# Designing a minibinder for a PrcB C-terminal domain-containing protein

The target is a PrcB C-terminal domain-containing protein from Poribacteria bacterium.

Target sequence: MTARVLPLTALLITTLATACSCPSLTAMALRNGAYRIDEDIIALTEGEYRHRYMEDSAAERVVTLTDIIEKGDLDGRDGDDAAVILIDEPGGSGTFYHLAVLMRRDDVYENVATEFLGDRILVQSVVIDDMTHGITVHALVRNEGDAMAVPPEVQVVMRYMVVGNSISPMQQSVPTPIGSSR

Starting binder sequence: QDAFEAALAGLDDDEFLRAVLRFVRLQYENYRNGDPYYAVNGPAADFVEQQLLSLLRVYRRRRR

Computed backbone of the complex, before any changes:
Amino acid sequence: MTARVLPLTALLITTLATACSCPSLTAMALRNGAYRIDEDIIALTEGEYRHRYMEDSAAERVVTLTDIIEKGDLDGRDGDDAAVILIDEPGGSGTFYHLAVLMRRDDVYENVATEFLGDRILVQSVVIDDMTHGITVHALVRNEGDAMAVPPEVQVVMRYMVVGNSISPMQQSVPTPIGSSR
Amino acid sequence: QDAFEAALAGLDDDEFLRAVLRFVRLQYENYRNGDPYYAVNGPAADFVEQQLLSLLRVYRRRRR
């Protein structure tokens, strides 16, 4: 009886996959990246930016990189790009969610565009499609006219494509609730 | 709309072709996945038509 030998090709493939997973796009780079929010450039440190407006006040701006980090090719050039969610809390009543896209250029990530998604929404997921390179954002929002105390419960799907250094919406500026069609 | 067309106009020829192909595939996949928003007579129809017209206008400008 000949003993079956595990194929060396299976071990080699596993080793190559591990070596090819070297951190060319890392959470560390994104957590310490610079992001454009409106007219401001916000430099994160370990996923956070914090700025106190006045020394005698607790009021501060906090910008946070969420755990929603989607890696993929955003423009069809087989790049290791990224789409991420930022939360901007400017110290008032607002909690502003943004979609930020970063292109891999010269072995660094550059935030090329940032799109406002909404105030006090709940972003559930971001997906980059491998075939279309489109960005799909699943979120919960409020109905128009809902009071701020009402939690966001209306499901919406927002779709984008990256065109050059811009995020182009694939829908009108007002998201259409998907949960209302049940 | 104007921003989408301006972004397209700034692309080189290869980038523009890729953007057109990605747009077509994205719209096909949205339709195929059964999303009622992107259906032919769905809520996105007028917006998608405006995007198609923007693509066509930029194509015509480049075709000289």

All structures and effects described here come from a structural model, so they are plausible predictions that no experiment has verified.

## The second helix and the loop beyond it

What does p.Leu26Gln do in the binder's second helix? It is predicted to be harmful. In the starting design, which serves as the baseline, Leu26 rests against the target's Thr132, Gly134 and Met170. With glutamine, the model cannot place the binder reliably, so there are no new contacts to read. A reasonable inference is that this patch suits a hydrocarbon side chain, whereas an amide gives up water without finding good hydrogen-bond partners.

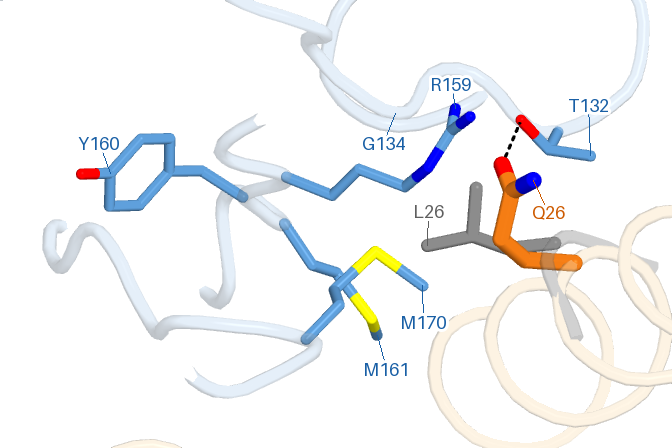
The p.Leu26Gln swap near the target's Thr132, Gly134 and Met170, with the old side chain in gray, the new one in orange and target residues in blue. Here and below, any dashes link polar atoms that lie close in one sampled model; the text goes by what most predictions agree on, which may be fewer bonds.

How does p.Asp14Ser, near the start of the same helix, compare? Predicted binding is essentially unchanged. The binder's Asp14 only grazes the target's Arg77, and serine makes no lasting contact. The binder's Arg18 also loses its hydrogen bond to the backbone of the target's Gly76. Neither interaction seems to carry much weight, and the baseline keeps aspartate.

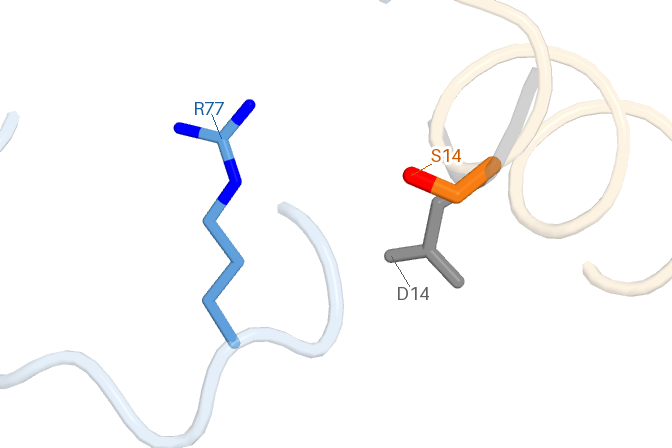
The p.Asp14Ser swap, shown with the target's Arg77.

What follows from changing two charged residues of this helix with p.Glu15Asp/p.Arg22Phe? The pair is expected to reduce affinity. In the baseline, the binder's Glu15 forms a salt bridge with the target's Arg77. Its Arg22 lies against the target's Asp75, His133 and Met161 and hydrogen-bonds to the backbone of Val162. The variant has no dependable docking arrangement. The shorter aspartate may struggle to reach its partner, or the rigid ring may fit poorly where a flexible chain lay, but this round cannot separate the two.

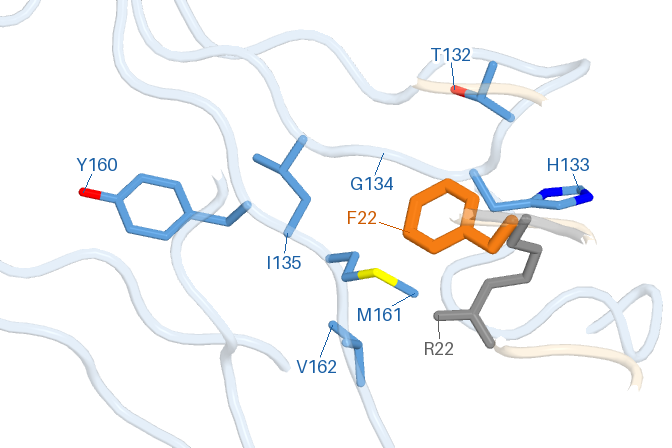
The p.Arg22Phe swap, with the variant laid onto the earlier design's pose, near the target's His133, Met161 and Val162.

Take p.Phe23Leu/p.Tyr38Lys, one swap in the second helix and one in the following loop: what is the result? Predicted binding is greatly reduced. The binder's Phe23 normally covers the target's Met161 and Met170, while its Tyr38 leans on Arg159 and Met170 and hydrogen-bonds to the Met170 backbone. The model finds no convincing complex once both rings are gone. Methionine packs well against aromatic faces, so losing that cover is a likely cost, and lysine may also be repelled by the target's Arg159. Either swap could dominate.

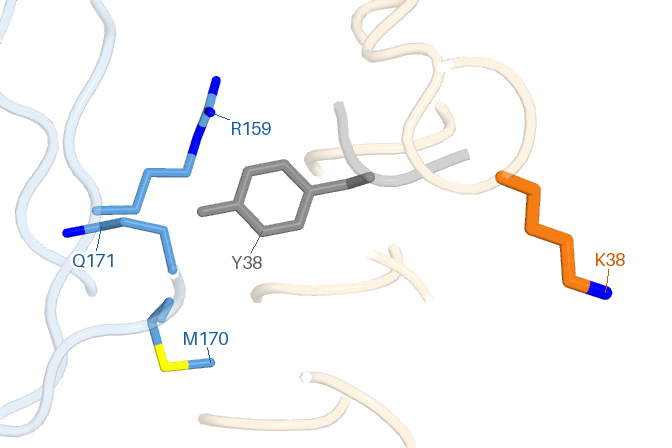
The p.Tyr38Lys swap, with the variant laid onto the earlier design's pose, beside the target's Arg159, Met170 and Gln171.

What happens with p.Ala19Leu/p.Leu26Arg, both in the second helix? This combination is predicted to be very harmful. The binder's small Ala19 just brushes the target's Met161, and Leu26 occupies the patch by the target's Gly134 and Met170. The variant's placement is too uncertain to interpret. Arginine brings charge to a site where glutamine already fared poorly, and leucine adds bulk at position 19, so both are suspects. The starting design remains the baseline.

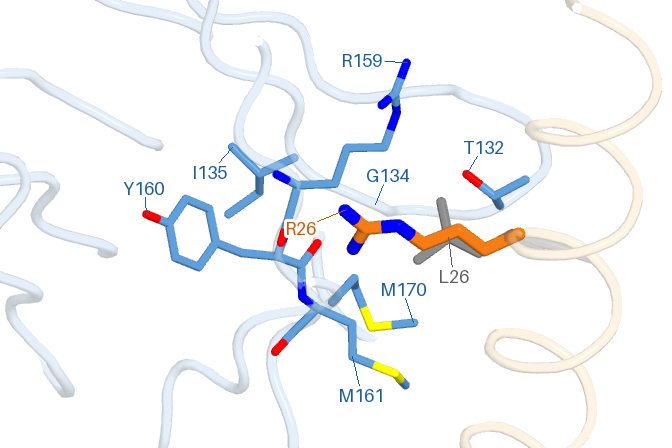
The p.Leu26Arg swap, with the variant laid onto the earlier design's pose, near the target's Thr132, Gly134, Arg159 and Met170.

How does the binder respond to p.Arg22Ile/p.Tyr37Trp, in the helix and the loop respectively? Predicted binding is improved, and both swaps enter the baseline. The binder's Ile22 still meets the target's Asp75, His133 and Met161, although it cannot make arginine's hydrogen bond to Val162. Its Trp37 keeps tyrosine's contact with the target's Gln171 and extends to Val174, while the hydrogen bond to the Gln172 backbone drops out.

Nearby, the binder's Arg18 moves its hydrogen bond from the backbone of the target's Gly76 to that of Asp75 and settles against Gly76. The binder's Tyr38 parts from the target's Arg159. Better nonpolar packing may outweigh the lost interactions, but neither swap can be credited alone.

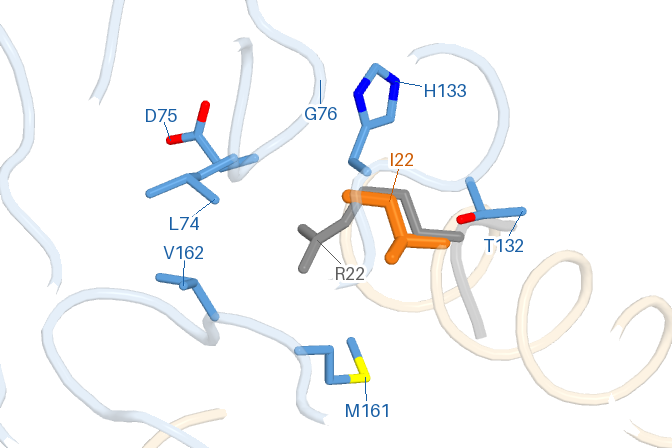
The p.Arg22Ile swap among the target's Asp75, His133, Met161 and Val162.

## The first helix and the margins of the interface

What is the effect of adding one hydroxyl group to the binder's first helix with p.Phe4Tyr? It is expected to reduce affinity sharply. Phe4 sits against Val163 and Ser168 on the target's strands, and with tyrosine the model no longer settles on a trustworthy complex. The ring tip may have too little room for an oxygen, or the hydroxyl may be buried without a partner. The swap is dropped.

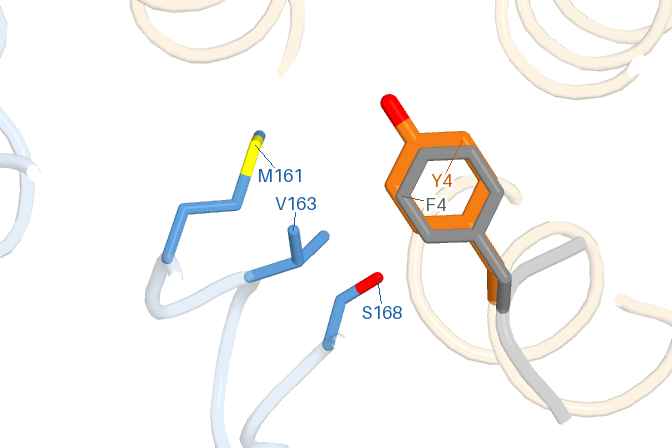
The p.Phe4Tyr swap beside the target's Met161, Val163 and Ser168.

Where does p.Ile22Arg/p.Phe47Leu, which restores the original arginine and alters the third helix, leave the design? Predicted binding is reduced. The binder's Arg22 retains isoleucine's packing partners and adds hydrogen bonds to the backbone of the target's Leu74 and Val162, but its Arg18 loses hold of the target's loop from Asp75 to Arg77. At binder position 47, leucine keeps the target's Pro169 and Met170 but no longer reaches Gln171 and Gln172.

The binder's Asn30 gains a hydrogen bond to the target's Gln171, yet the added bonds do not make up the difference. The loss could arise at either swapped position, and the baseline keeps Ile22 and Phe47.

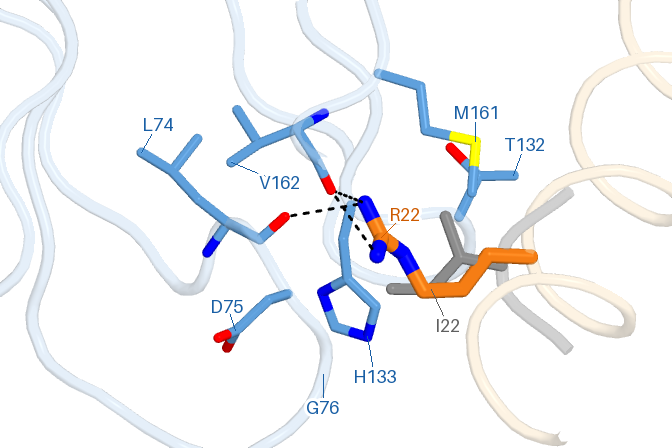
The p.Ile22Arg swap near the target's Leu74, Asp75, His133, Met161 and Val162.

Does p.Gly10Ala, at the end of the first helix, alter anything? It is predicted to be harmless, with no clear benefit. Neither residue stays in touch with the target. Alanine generally favors a helix more than glycine does, but no advantage shows here, and the swap is not kept. The binder's Trp37 slips off the target's Val174 without apparent cost.

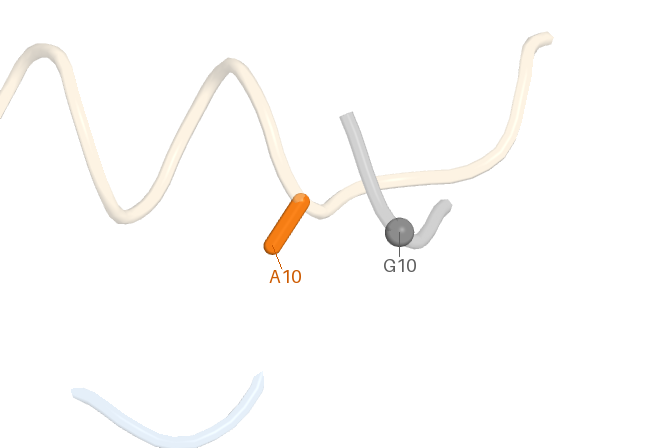
The p.Gly10Ala swap, with no target residue close enough to be drawn.

And what of p.Ala9Asp, one position earlier? Predicted binding stays about level with the baseline, which keeps alanine. Binder position 9 does not engage the target before or after the swap, so the new charge can presumably remain in water. The contact between the binder's Trp37 and the target's Val174 disappears again, which suggests that it is dispensable.

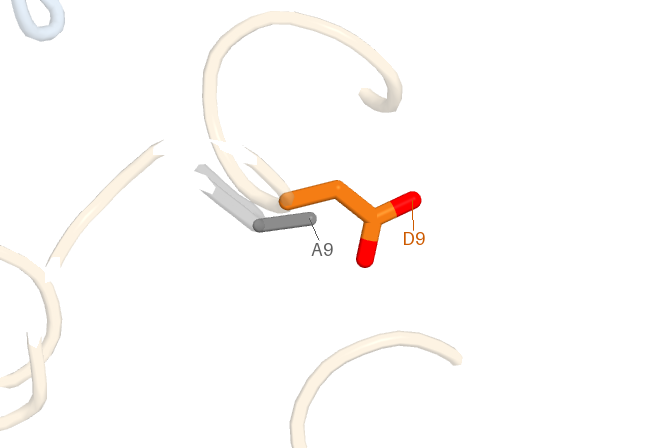
The p.Ala9Asp swap, with no target residue near enough to appear.

What comes of p.Arg32Asn at the far end of the second helix? Little change in affinity is expected, and the baseline stands. Neither arginine nor asparagine holds a contact with the target, so the charge here appears unimportant. The binder's Trp37 loses its packing against the target's Gln171, another sign that this loop can shift a little without penalty.

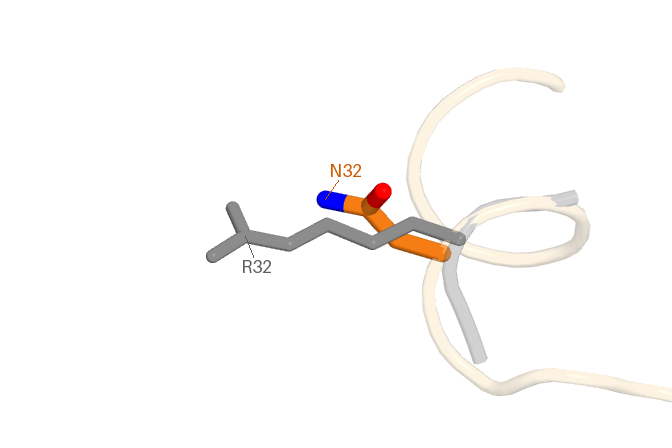
The p.Arg32Asn swap, with no target residue within drawing range.

## The second and third helices along the target's loops

How does p.Arg25Ser/p.Gln51Ile fare, with one swap in each of these helices? Predicted binding is severely reduced. In the baseline, the binder's Arg25 lies along the target's Thr132, and its Gln51 hydrogen-bonds to the backbone of Pro169. Serine offers much less packing surface, and isoleucine has no side-chain group that can form the bond. Either loss could matter, and the variant's binding position is too doubtful to show which.

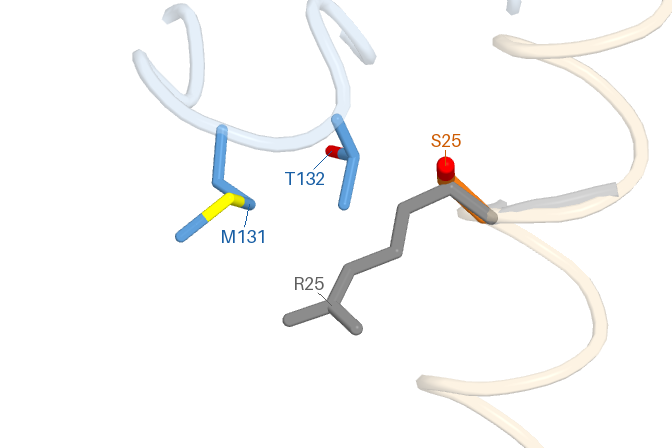
The p.Arg25Ser swap next to the target's Met131 and Thr132.

What does p.Pro43Glu do early in the binder's third helix? It is expected to enhance affinity greatly, and it joins the baseline. Proline only skims the target's Gln172, and glutamate is similarly peripheral, lightly touching Gln172 and Val174. The binder's Asn30 even loses its hydrogen bond to the target's Arg159.

These contacts do not explain so large a gain. Replacing proline restores a backbone NH and relaxes a geometric constraint, and glutamate is often favorable near the start of a helix. The benefit may therefore lie in the binder's own structure.

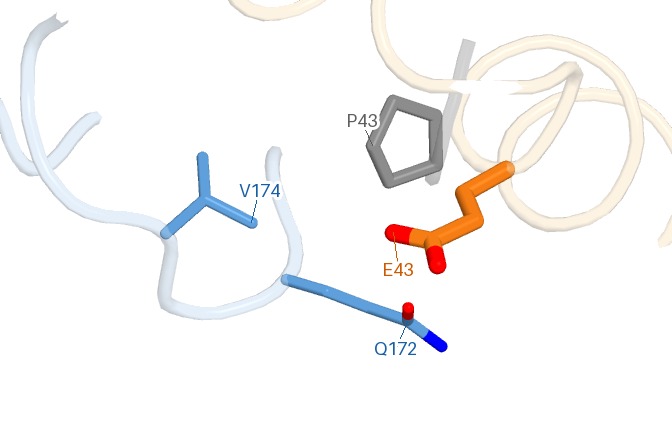
The p.Pro43Glu swap with the target's Gln172 and Val174.

Back in the second helix, what is the outcome of p.Leu26Phe? Predicted binding is about the same. Leucine touches the target's Gly134 and Met170 in this baseline, and phenylalanine spreads to Thr132 and Arg159 as well. The binder's Asn30 also recovers its hydrogen bond to the target's Arg159. Alongside the glutamine and arginine variants, this suggests that the site needs a nonpolar side chain but gains little from a larger one. Leu26 stays.

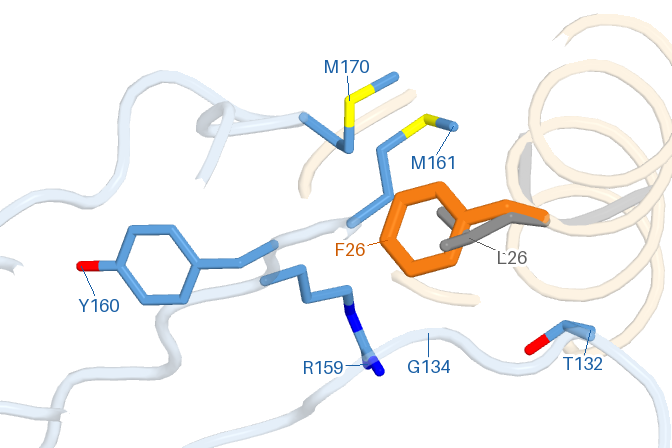
The p.Leu26Phe swap among the target's Thr132, Gly134, Arg159 and Met170.

What results from p.Arg25Ala/p.Phe47Leu? Together the swaps are predicted to be harmful, and neither is adopted. At binder position 25, alanine keeps the target's Thr132 but loses Met131. At position 47, leucine keeps the target's Met170 but loses Gln171 and Gln172.

Elsewhere, the binder's Glu29 ends up near the target's Asp129, an unfavorable pairing of negative charges that the positive Arg25 may previously have offset. The binder's Gln27 loses its hydrogen bond to the target's Met170 backbone, its Leu26 picks up Met161, and its Asn30 trades packing on Arg159 for a hydrogen bond. With so much shifting, the cost cannot be assigned to one swap.

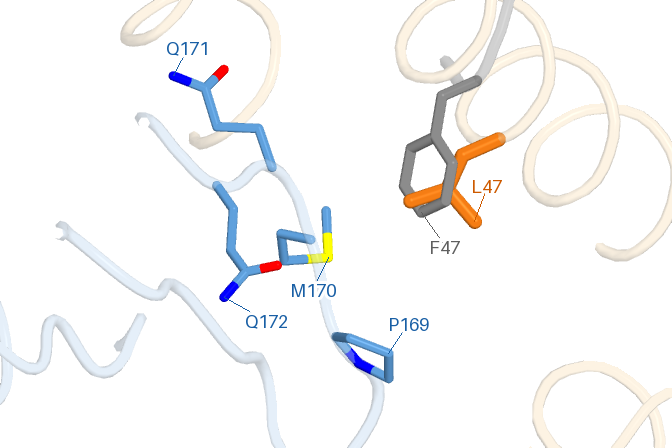
The p.Phe47Leu swap beside the target's Pro169, Met170, Gln171 and Gln172.

## Around the target's Met161 and Met170

What does the model make of p.Gln27His in the middle of the second helix? The swap is predicted to be helpful and is carried into the baseline. The binder's Gln27 both touches the target's Met170 and hydrogen-bonds to its backbone, whereas histidine keeps only the packing. A flat ring may suit the methionine better than a flexible amide does.

The gain could also come from adjustments around it. The binder's Phe4 now reaches the target's Met170, and its Trp37 hydrogen-bonds to the Gln172 backbone, although its Phe23 and Leu26 let go of Met161 and Gly134, respectively.

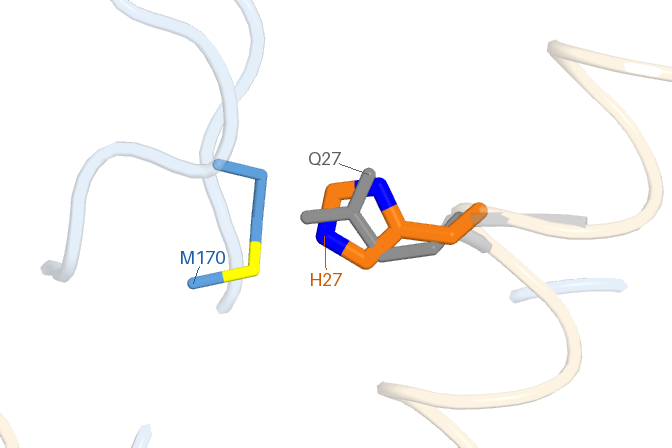
The p.Gln27His swap next to the target's Met170.

How does p.Ala19Leu behave on its own? Predicted binding is reduced by a wide margin. Where alanine hardly meets the target's Met161, leucine presses on both Met161 and Val163. The binder's Phe23 and Arg25 gain contact with the target's Met161 and Thr132, respectively. However, its Phe4 leaves Met170, and the hydrogen bond from its Arg18 moves from the Asp75 backbone to Gly76.

The larger side chain probably acts as a wedge in a tight space, adding contact while spoiling the overall fit. It may also have contributed to the earlier loss when paired with Arg26. The baseline keeps Ala19.

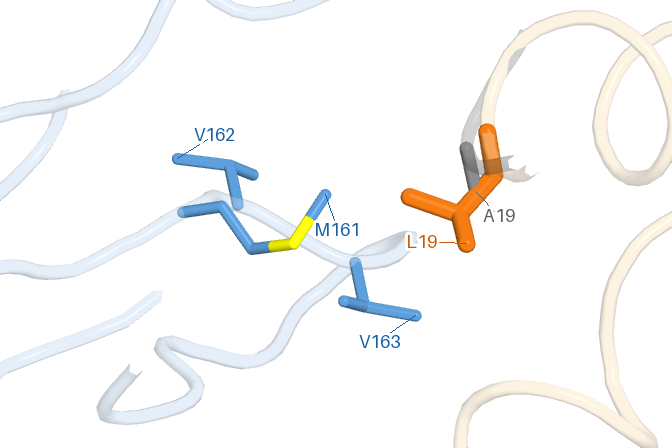
The p.Ala19Leu swap against the target's Met161, Val162 and Val163.

What does p.Phe47Leu do without a companion swap? It is predicted to be harmless, though no improvement, so phenylalanine stays. Leucine keeps the target's Gln171 and Gln172 and gives up Met170. The binder's Gln51 shifts its hydrogen bond from the backbone of the target's Pro169 to that of Met170, and its Arg25 gains contact with Thr132.

This tolerance points toward the swaps at binder positions 22 and 25 as the sources of loss in the earlier pairs containing Leu47. Those rounds used different baselines, however, so the inference is tentative.

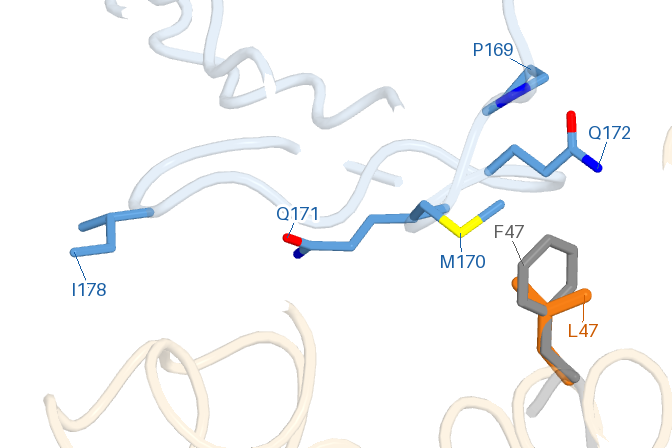
The p.Phe47Leu swap with the target's Pro169, Met170, Gln171, Gln172 and Ile178.

## What the target wants from a binder

The best design carries p.Arg22Ile/p.Gln27His/p.Tyr37Trp/p.Pro43Glu. Its predicted binding is greatly improved over the start, and its interface is modelled with confidence.

Final binder sequence: QDAFEAALAGLDDDEFLRAVLIFVRLHYENYRNGDPWYAVNGEAADFVEQQLLSLLRVYRRRRR

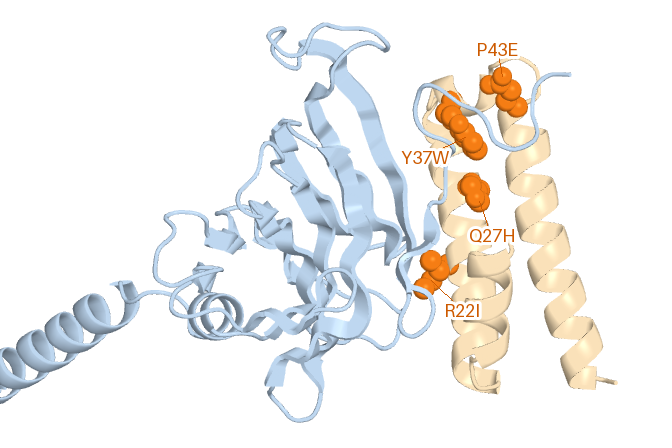
The whole final complex, with the target in pale blue, the binder in pale orange and the side chains that differ from the start as orange spheres.

The predictions favor close, largely nonpolar packing over the target's Met161, Val163 and Met170. The binder's Phe4, Ala7, Leu8 and Leu11 cover Val163, while its Phe4, Phe23, Leu26, His27 and Phe47 gather around Met170. Binder position 4 prefers phenylalanine to tyrosine, position 19 favors a small side chain, and position 27 prefers histidine to glutamine. Positions 26 and 47 accept either leucine or phenylalanine. Ile22 and Trp37 are favored as a pair, and glutamate is strongly favored over proline at position 43, perhaps for the sake of the helix.

Polar contacts border this core. The binder's Arg18, Arg25, Trp37 and Gln51 hydrogen-bond to the backbone of the target's Asp75, Met131, Gln172 and Pro169, respectively, and its Asp35 forms a salt bridge with Arg159. Binder positions 9, 10, 14 and 32 tolerate the swaps tried.

The predictions argue against a hydroxyl on the binder's Phe4, bulk at position 19, and polar or charged side chains at position 26. Shortening its Arg25 or replacing its Phe23, Tyr38 or Gln51 also looks risky, though that evidence comes only from paired swaps. Throughout, a side chain that fits the available space is favored over one that merely adds contacts.